The target was a short-chain dehydrogenase, with this sequence: MTRFIPLKSNNTDTPVLHIDSQAPLDFLFASADRRIRMARRLLECLDGADDSDVRYMANAALMLLSDGCDALDAVEKQVFRFVADGAAVRH

The starting binder was a nanobody, numbered here sequentially along its chain: QVQLVESGGGLVQPGGSLRLSCAASGFTFSDYAMIWVRQAPGKGPEWIAYILGWYISYRDDSTKGRFTISRDNAKNTLYLQMTSLKPEDTALYYCARLPLSDDDPYYRGPGTQVTVSS

The predicted pose of the binder on its target:
């Protein structure tokens, strides 16, 4: 299992930013939650934004959501591994 | 001591419904992600759905849309509402507490049997 997974938001063949897919589950979720909430807040601010700023704000919100969703994907991969490993370890 | 106890299983006819419960004790229930898993005879475990904070995820397969996970933090109880049951749903169903950190163990209950048969 590859530990460091490139973020989709890199948008390049030579990705720089990666997510640590083996980070503790609560840290992965907190990272996703923070980004999703920031994206929501940013989009709420569009109501009062100048037209010249709207495109940049929308693009920033999309980047935050993309990174947040990548963190949720990492959460789900860990959930799958816990279930598989837990079945092998009897209690 | 962490304890998870499932109930609500049994014998049901195809098309029927069941509500499974998982009573939790020995830890701060609201702090933890909780998951339902099932295991049919001769098969590996199959996660069904989990709740992590506000986030709920269902495995994208034949159970999607028929099963609903929920929790009641005041009652320290996790639920799985199952509808439109099929013989393929026959399995041992158990709940589990997912680890929060590296040294947090995975705990599961003993499970409750669900048998869907005519």
């Amino acid at each position: 299992m590859t530990r460091f997974i490139p973020l989709k938001s890199n948008n390049t063949d030579t990705p720089v930013l990666h997510i640590d897919s083996q980070a503790p589950l609560d840290f992965l979720f907190a990272s996703a939650d923070r980004r999703i909430r920031m994206a929501r807040r940013l989009l709420e601010c569009l109501d009062g934004a100048d037209d010249s700023d709207v495109r940049y704000m929308a693009n920033a919100a999309l980047m935050l959501l993309s990174d947040g969703c990548d963190a949720l994907d990492a959460v789900e991969k860990q959930v799958f591994r816990f279930v598989a490993d837990g079945a092998a370890v009897r209690h | 001591q962490v304890q998870l106890v499932e109930s609500g299983g049994g014998l049901v006819q195809p098309g029927g419904s069941l509500r499974l419960s998982c009573a939790a004790s020995g830890f701060t229930f609201s702090d933890y992600a909780m998951i339902w898993v099932r295991q049919a005879p001769g098969k590996g475990p199959e996660w069904i759905a989990y709740i992590l904070g506000w986030y709920i995820s269902y495995r994208d397969d034949s159970t999607k849309g028929r099963f609903t996970i929920s929790r009641d933090n005041a009652k320290n109880t996790l639920y799985l509402q199952m509808t439109s049951l099929k013989p393929e749903d026959t399995a041992l169903y158990y709940c589990a507490r997912l680890p929060l950190s590296d040294d947090d163990p995975y705990y599961r209950g003993p499970g409750t049997q669900v048998t869907v048969s005519s």

All the structures and outcomes below were computed from models of the binding interface, and none was measured.

## Candidate 1: Leu52Ile

Leu52Ile, when placed in the starting nanobody, shifted predicted binding favorably. In CDR2, leucine had rested against the target's Phe29 and Val75. Isoleucine kept both and also reached the target's Leu25. The two side chains are equal in size, so the gain probably came from shape, with branching nearer the backbone suiting this hydrophobic patch. The mutation was carried forward.

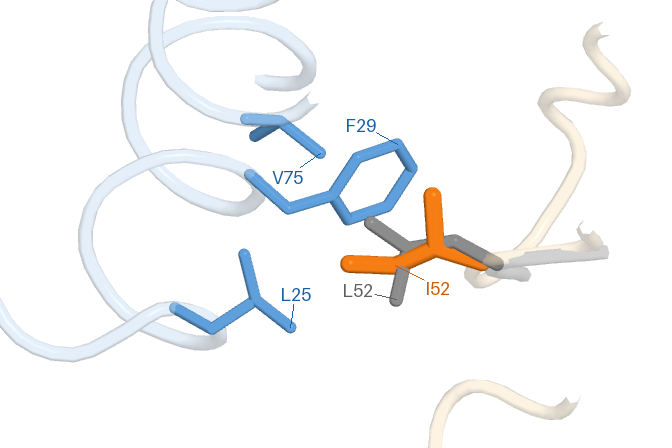
Leu52Ile is shown with the old side chain in gray, the new one in orange, and target residues Leu25, Phe29 and Val75 in blue. Dashes in these pictures mark polar contacts in a single prediction; the text counts only contacts that most of the models share.

## Candidate 2: Ile52Trp

In the presence of Ile52Trp, modelled binding appeared diminished. Tryptophan still met the target's Leu25 and Phe29, but exchanged Val75 for the polar Asp26, and the binder's Leu98 lost contact with the target's Phe82. The indole may have been too bulky to fit without disturbing nearby packing. Ile52 stayed.

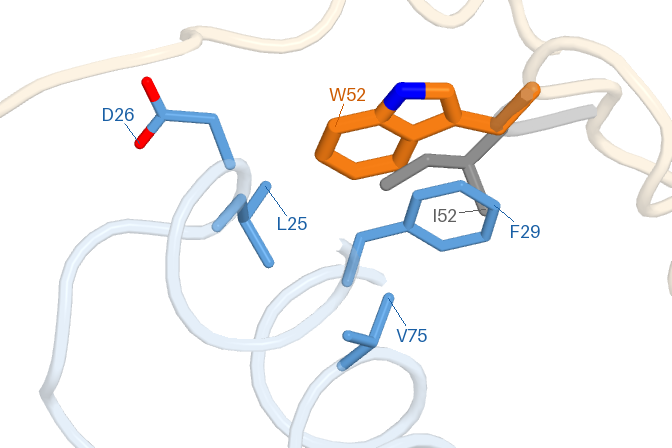
Ile52Trp is shown beside target residues Leu25, Asp26, Phe29 and Val75.

## Candidate 3: Leu98Asp

For the Leu98Asp variant, the predicted strength of binding shrank sharply. Leu98, in CDR3, had lain against the target's Val79 and Phe82. The variant could not be placed reliably on the target, so its contacts were unknown. Burying a carboxylate against nonpolar side chains strips away its water with nothing in return, which likely explained the loss. Leucine was retained.

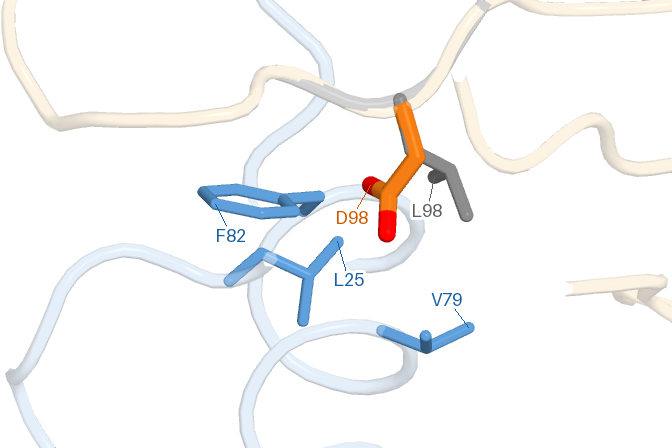
Leu98Asp is laid onto the earlier design's pose, near target residues Leu25, Val79 and Phe82.

## Candidate 4: Ile52Asp

Ile52Asp was evaluated next, and it was predicted to be a far looser binder than the running best. Isoleucine had touched the target's Leu25, Phe29 and Val75, whereas the aspartate variant had no dependable bound arrangement. This patch seemed to tolerate charge even less than the bulk of tryptophan, and the mutation was dropped.

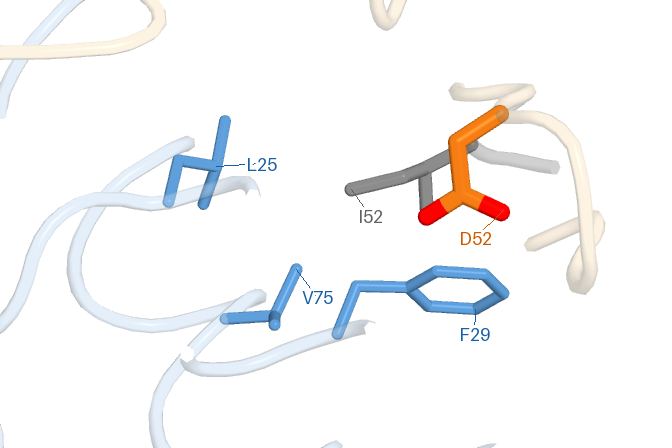
Ile52Asp is overlaid on the earlier pose, with target residues Leu25, Phe29 and Val75.

## Candidate 5: Tyr50Met, Asp102Gln and Tyr106Trp

Tyr50Met, Asp102Gln and Tyr106Trp, when placed together in the running best, shifted computed binding unfavorably. In CDR2, Met50 kept the target's Val75 and Val79 but lost tyrosine's packing and hydrogen bond with Glu76. In CDR3, Asp102 had formed a salt bridge with the target's Arg81, while the neutral Gln102 hydrogen-bonded to the backbone of the target's Gln22. Trp106 stayed on the target's Phe82 and touched Val83 in place of Gly86.

Elsewhere, the binder's Tyr55 gained packing and a hydrogen bond with the target's Glu76, which the binder's Trp47 no longer touched, and Ile52 came away from the target's Leu25 and Val75. No single mutation could be blamed, and none was kept.

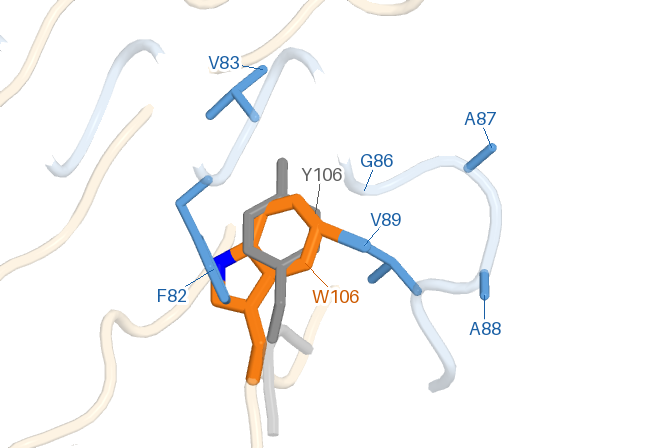
Tyr106Trp is shown with target residues including Phe82, Val83 and Gly86.

## Candidate 6: Gly53Met

With Gly53Met present, predicted binding appeared greatly diminished. This CDR2 glycine had only grazed the target's Phe29. Methionine made fuller contact with that ring, and the binder's Trp54 reached the target's Arg37. However, Trp54 left the target's Ile36, Ile52 left its Val75, and Tyr50 lost the hydrogen bond to its Glu76. Adding a side chain may have reshaped the loop at a cost greater than the local gain. Gly53 remained.

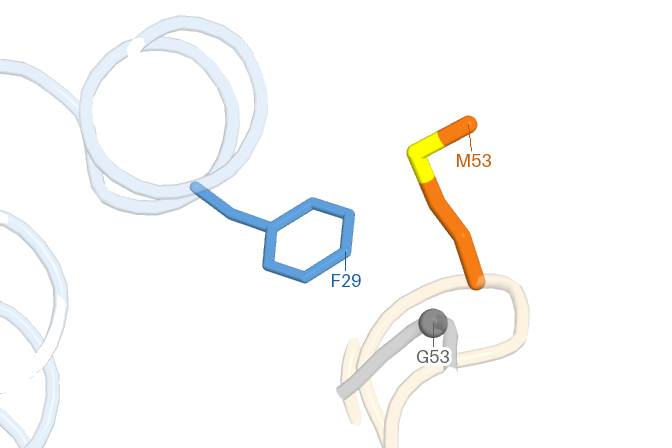
Gly53Met is shown next to the target's Phe29.

## Candidate 7: Tyr55Ser

For the Tyr55Ser variant, the computed strength of binding fell steeply. Tyr55, in CDR2, had leaned on the target's Leu72, and with serine there was no trustworthy model of the complex. Serine retains a hydroxyl but lacks the ring, suggesting that reach and nonpolar surface mattered here. The running best was unchanged.

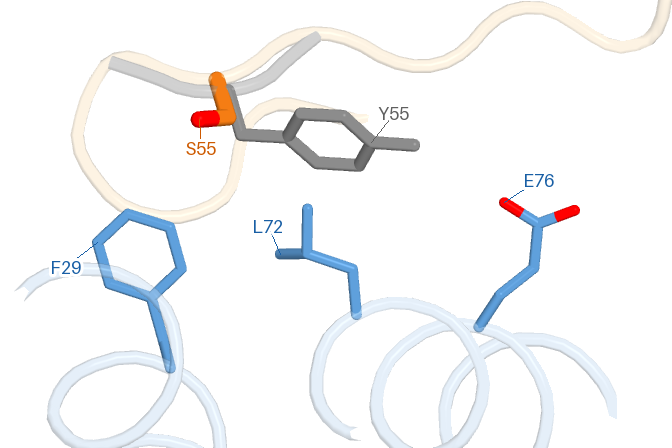
Tyr55Ser is superimposed on the earlier pose, beside target residues Phe29, Leu72 and Glu76.

## Candidate 8: Gly53Leu, Tyr55Arg and Pro99Arg

Gly53Leu, Tyr55Arg and Pro99Arg were evaluated together, giving a much looser predicted binder than the running best. Gly53 had brushed the target's Phe29, Tyr55 had met its Leu72, and Pro99 in CDR3 had met its Phe82. The variant's position on the target was too uncertain to read. Crowding at position 53 or charge beside hydrophobic residues could each have hurt, but the effects were not separable. All were discarded.

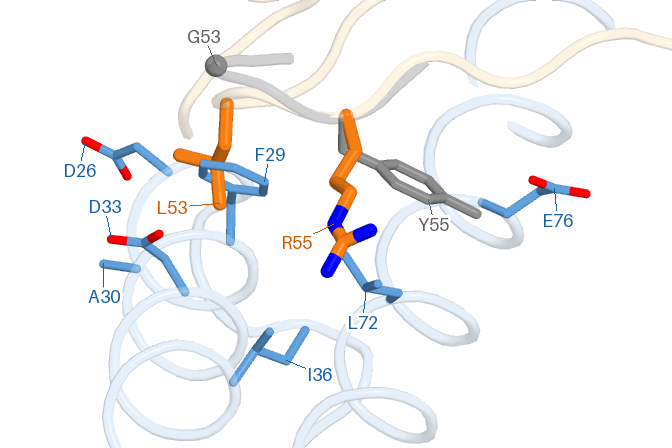
Tyr55Arg and Gly53Leu are laid onto the earlier pose, among target residues including Phe29, Asp33, Leu72 and Glu76.

## Candidate 9: Tyr55Phe

Tyr55Phe, when introduced into the running best, moved predicted binding in an unfavorable direction. Phenylalanine preserved the contact with the target's Leu72 and added Phe29, so the contacts did not explain the decline. The loss was milder than with serine, consistent with the ring doing much of the work and the hydroxyl also contributing. Tyrosine was kept.

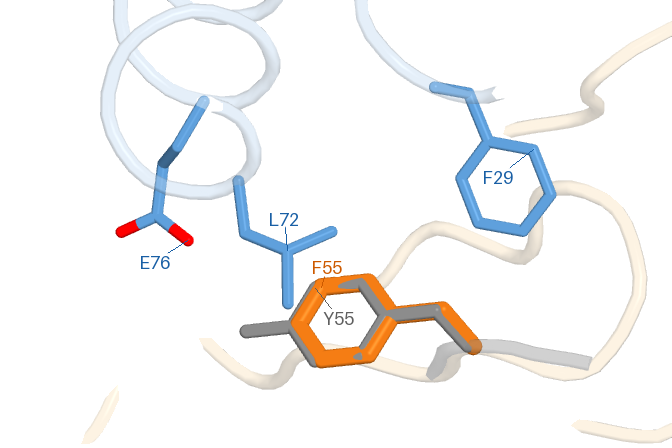
Tyr55Phe is shown with target residues Phe29, Leu72 and Glu76.

## Candidate 10: Tyr50Met, Gly53Val and Trp54Gly

In the presence of Tyr50Met, Gly53Val and Trp54Gly, modelled binding appeared severely reduced, and no reliable complex emerged. In the running best, Tyr50 had engaged the target's Val75, Glu76 and Val79, and Gly53 had skimmed its Phe29. Trp54 had covered the target's Phe29 and Ile36 while hydrogen-bonding to Asp33. Removing that indole was a plausible cause, though either of the other CDR2 mutations could have contributed. The set was rejected.

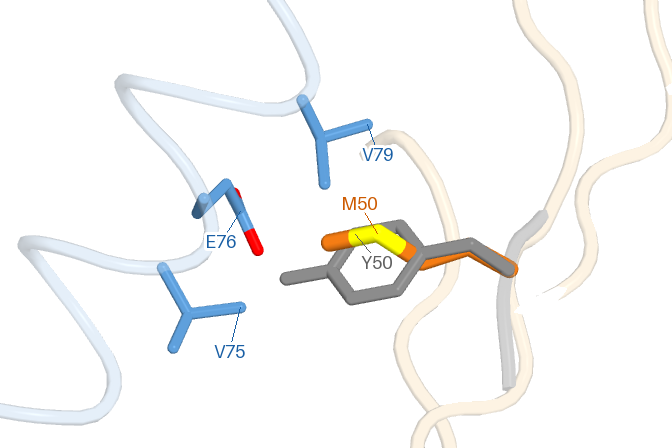
Tyr50Met is overlaid on the earlier pose, near target residues Val75, Glu76 and Val79.

## Candidate 11: Tyr55Ala

For the Tyr55Ala variant, the expected strength of binding dropped a long way, and the nanobody could not be positioned with any certainty. A methyl group probably could not span the distance to the target's Leu72 as tyrosine had. Alongside serine, this suggested that a small residue was inadequate whether polar or nonpolar. Tyr55 stayed.

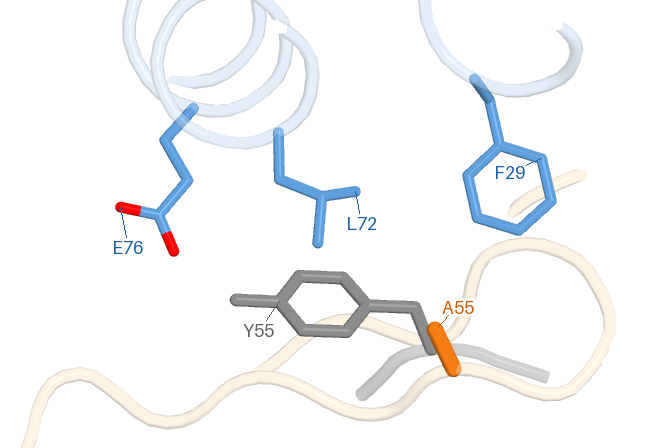
Tyr55Ala is shown alongside target residues Phe29, Leu72 and Glu76.

## Candidate 12: Ala33Leu

Ala33Leu was the next mutation evaluated, and it gave a tighter predicted binder than the running best. In CDR1, alanine had scarcely reached the target's Leu25. Leucine settled against both Leu25 and Val79, bridging two helical stretches of the target. The binder's framework residue Trp47 also gained contact with Val79, although Ile52 lost the target's Val75. The longer side chain likely filled spare hydrophobic space, and it joined Ile52 in the running best.

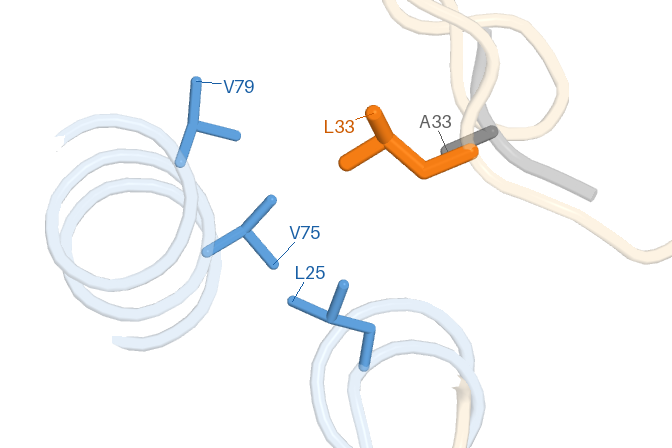
Ala33Leu is shown with target residues Leu25, Val75 and Val79.

## Candidate 13: Tyr50Phe, Arg97Gly and Tyr106Asp

Tyr50Phe, Arg97Gly and Tyr106Asp, when placed in the running best, shifted computed binding favorably. Phe50 retained the packing against the target's Val75, Glu76 and Val79, giving up only the hydrogen bond to Glu76. In CDR3, Arg97 had made no consistent contact, while Gly97 lightly touched the target's Phe82. Tyr106 had by now been resting on the target's Ala88, and Asp106 lay against Phe82 instead.

The binder's Ile35 gained the target's Val79 and Phe82, and the binder's Ala96 also met Phe82. Meanwhile, its Pro99 left that ring and its Tyr107 left the target's His91. Smaller CDR3 side chains may have let Phe82 nestle closer to the nanobody, but no mutation could be credited alone. All three were carried forward.

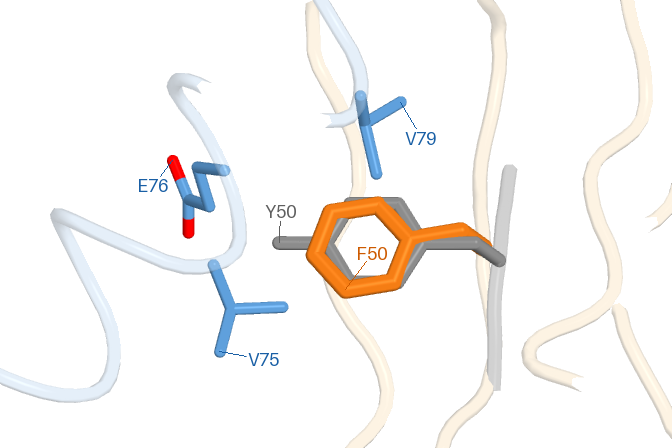
Tyr50Phe is shown beside target residues Val75, Glu76 and Val79.

## Candidate 14: Ile35Tyr

With Ile35Tyr in place, predicted binding appeared much weaker. This CDR1 isoleucine had sat against the target's Val79 and Phe82, whereas tyrosine touched Phe82 and Val83. The binder's Leu33, Ala96 and Leu98 lost the target's Leu25, Phe82 and Val79, respectively. The large ring probably wedged apart a closely fitted region, so Ile35 was retained.

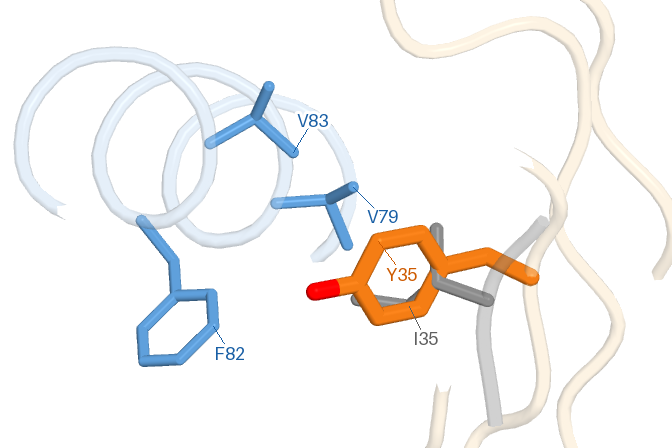
Ile35Tyr is shown with target residues Val79, Phe82 and Val83.

## Candidate 15: Tyr55Asn

For the Tyr55Asn variant, the modelled strength of binding shrank greatly. Tyrosine had been touching the target's Phe29 and Leu72, while asparagine held no lasting contact. The neighboring Trp54 also lost the target's Phe29 and Ile36 and its hydrogen bond to Asp33. A new contact between the binder's Arg108 and the target's Gly86 did not compensate. Tyr55, which was kept, may therefore have helped hold Trp54 in position.

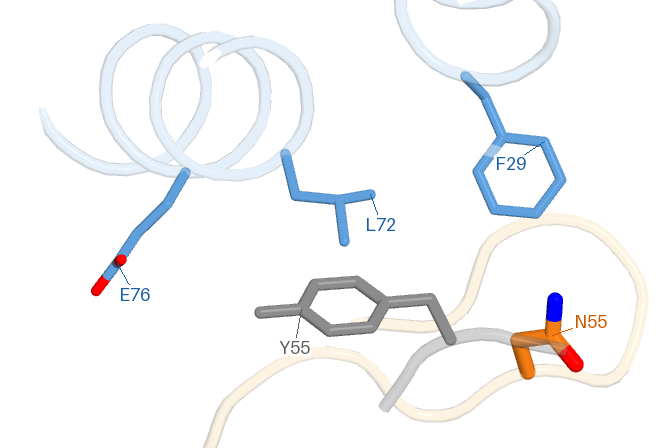
Tyr55Asn is shown near target residues Phe29, Leu72 and Glu76.

## Candidate 16: Ser101Tyr

Ser101Tyr was evaluated, and the result was predicted to be about as tight a binder as the running best. Serine in CDR3 had made only glancing contact with the target's Asp26, and tyrosine lay more fully against it. An aromatic ring on a charged, probably exposed side chain may have offered little hydrophobic gain. The mutation was not adopted.

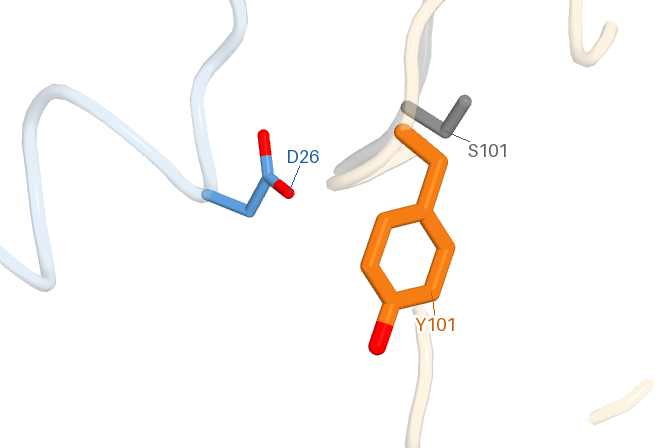
Ser101Tyr is shown next to the target's Asp26.

## Candidate 17: Ile35Met, Trp54Phe and Tyr55Met

Ile35Met, Trp54Phe and Tyr55Met, when added to the running best, shifted predicted binding very unfavorably. Met35 preserved the contacts with the target's Val79 and Phe82. Phe54 touched the target's Phe29 and Asp33 but lost Ile36 and, lacking the indole NH, could not hydrogen-bond to Asp33. Met55 kept the target's Leu72 and traded Phe29 for Glu76. The CDR2 changes looked the likelier cause, although none of the mutations was tested alone. None was kept.

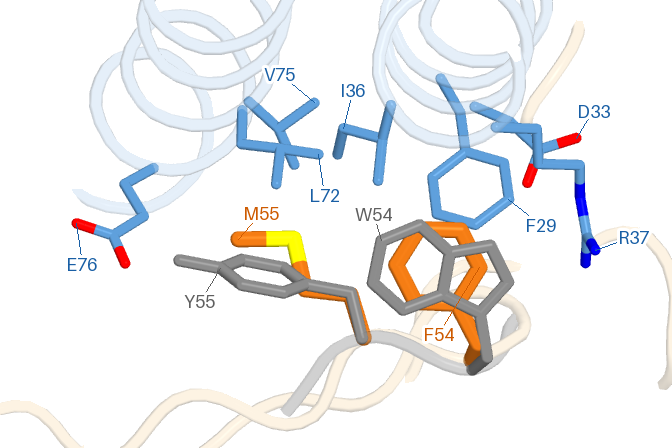
Trp54Phe and Tyr55Met are shown with target residues including Phe29, Asp33, Ile36, Leu72 and Glu76.

## The resulting design and the target's preferences

Candidate 13 was the best overall, with far better predicted binding than the starting nanobody. It carried Ala33Leu, Tyr50Phe, Leu52Ile, Arg97Gly and Tyr106Asp, and its interface was modelled with confidence.

Its sequence was: QVQLVESGGGLVQPGGSLRLSCAASGFTFSDYLMIWVRQAPGKGPEWIAFIIGWYISYRDDSTKGRFTISRDNAKNTLYLQMTSLKPEDTALYYCAGLPLSDDDPDYRGPGTQVTVSS

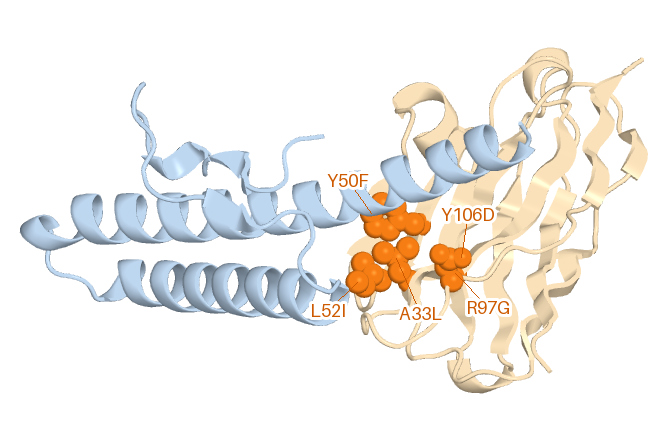
The whole final complex is shown with the target in pale blue, the binder in pale orange, and side chains that differ from the start as orange spheres.

The predictions favored a closely fitted, mostly hydrophobic surface against the target's helices. Medium-sized aliphatic side chains suited the target's Leu25, Val79 and Phe82, which the binder covered with Leu33, Ile35 and Leu98, helped by Ala96. The binder's Phe50 lay across the target's Val75, Glu76 and Val79, and in this combination a hydrogen bond from that position was dispensable. Gly97 and Asp106 were supported only as a set with Phe50.

Around the target's Phe29, the models preferred isoleucine at binder position 52, glycine at 53, tryptophan at 54 for both packing and a hydrogen bond to Asp33, and tyrosine at 55 reaching Leu72. The binder's framework residues Val37, Pro45 and Trp47 surrounded the target's Val83, Leu100 made backbone hydrogen bonds with the target's Leu25 and Asp26, and Arg108 bonded to the backbone of its Phe82, though these binder positions were never varied.

The predictions argued against aspartate at binder positions 52 and 98, large aromatics at 35 and 52, added bulk at 53, and every replacement tried for Tyr55, with phenylalanine costing least. Extra size was favored at position 33, where a small side chain faced hydrophobic target surface with apparent room to spare.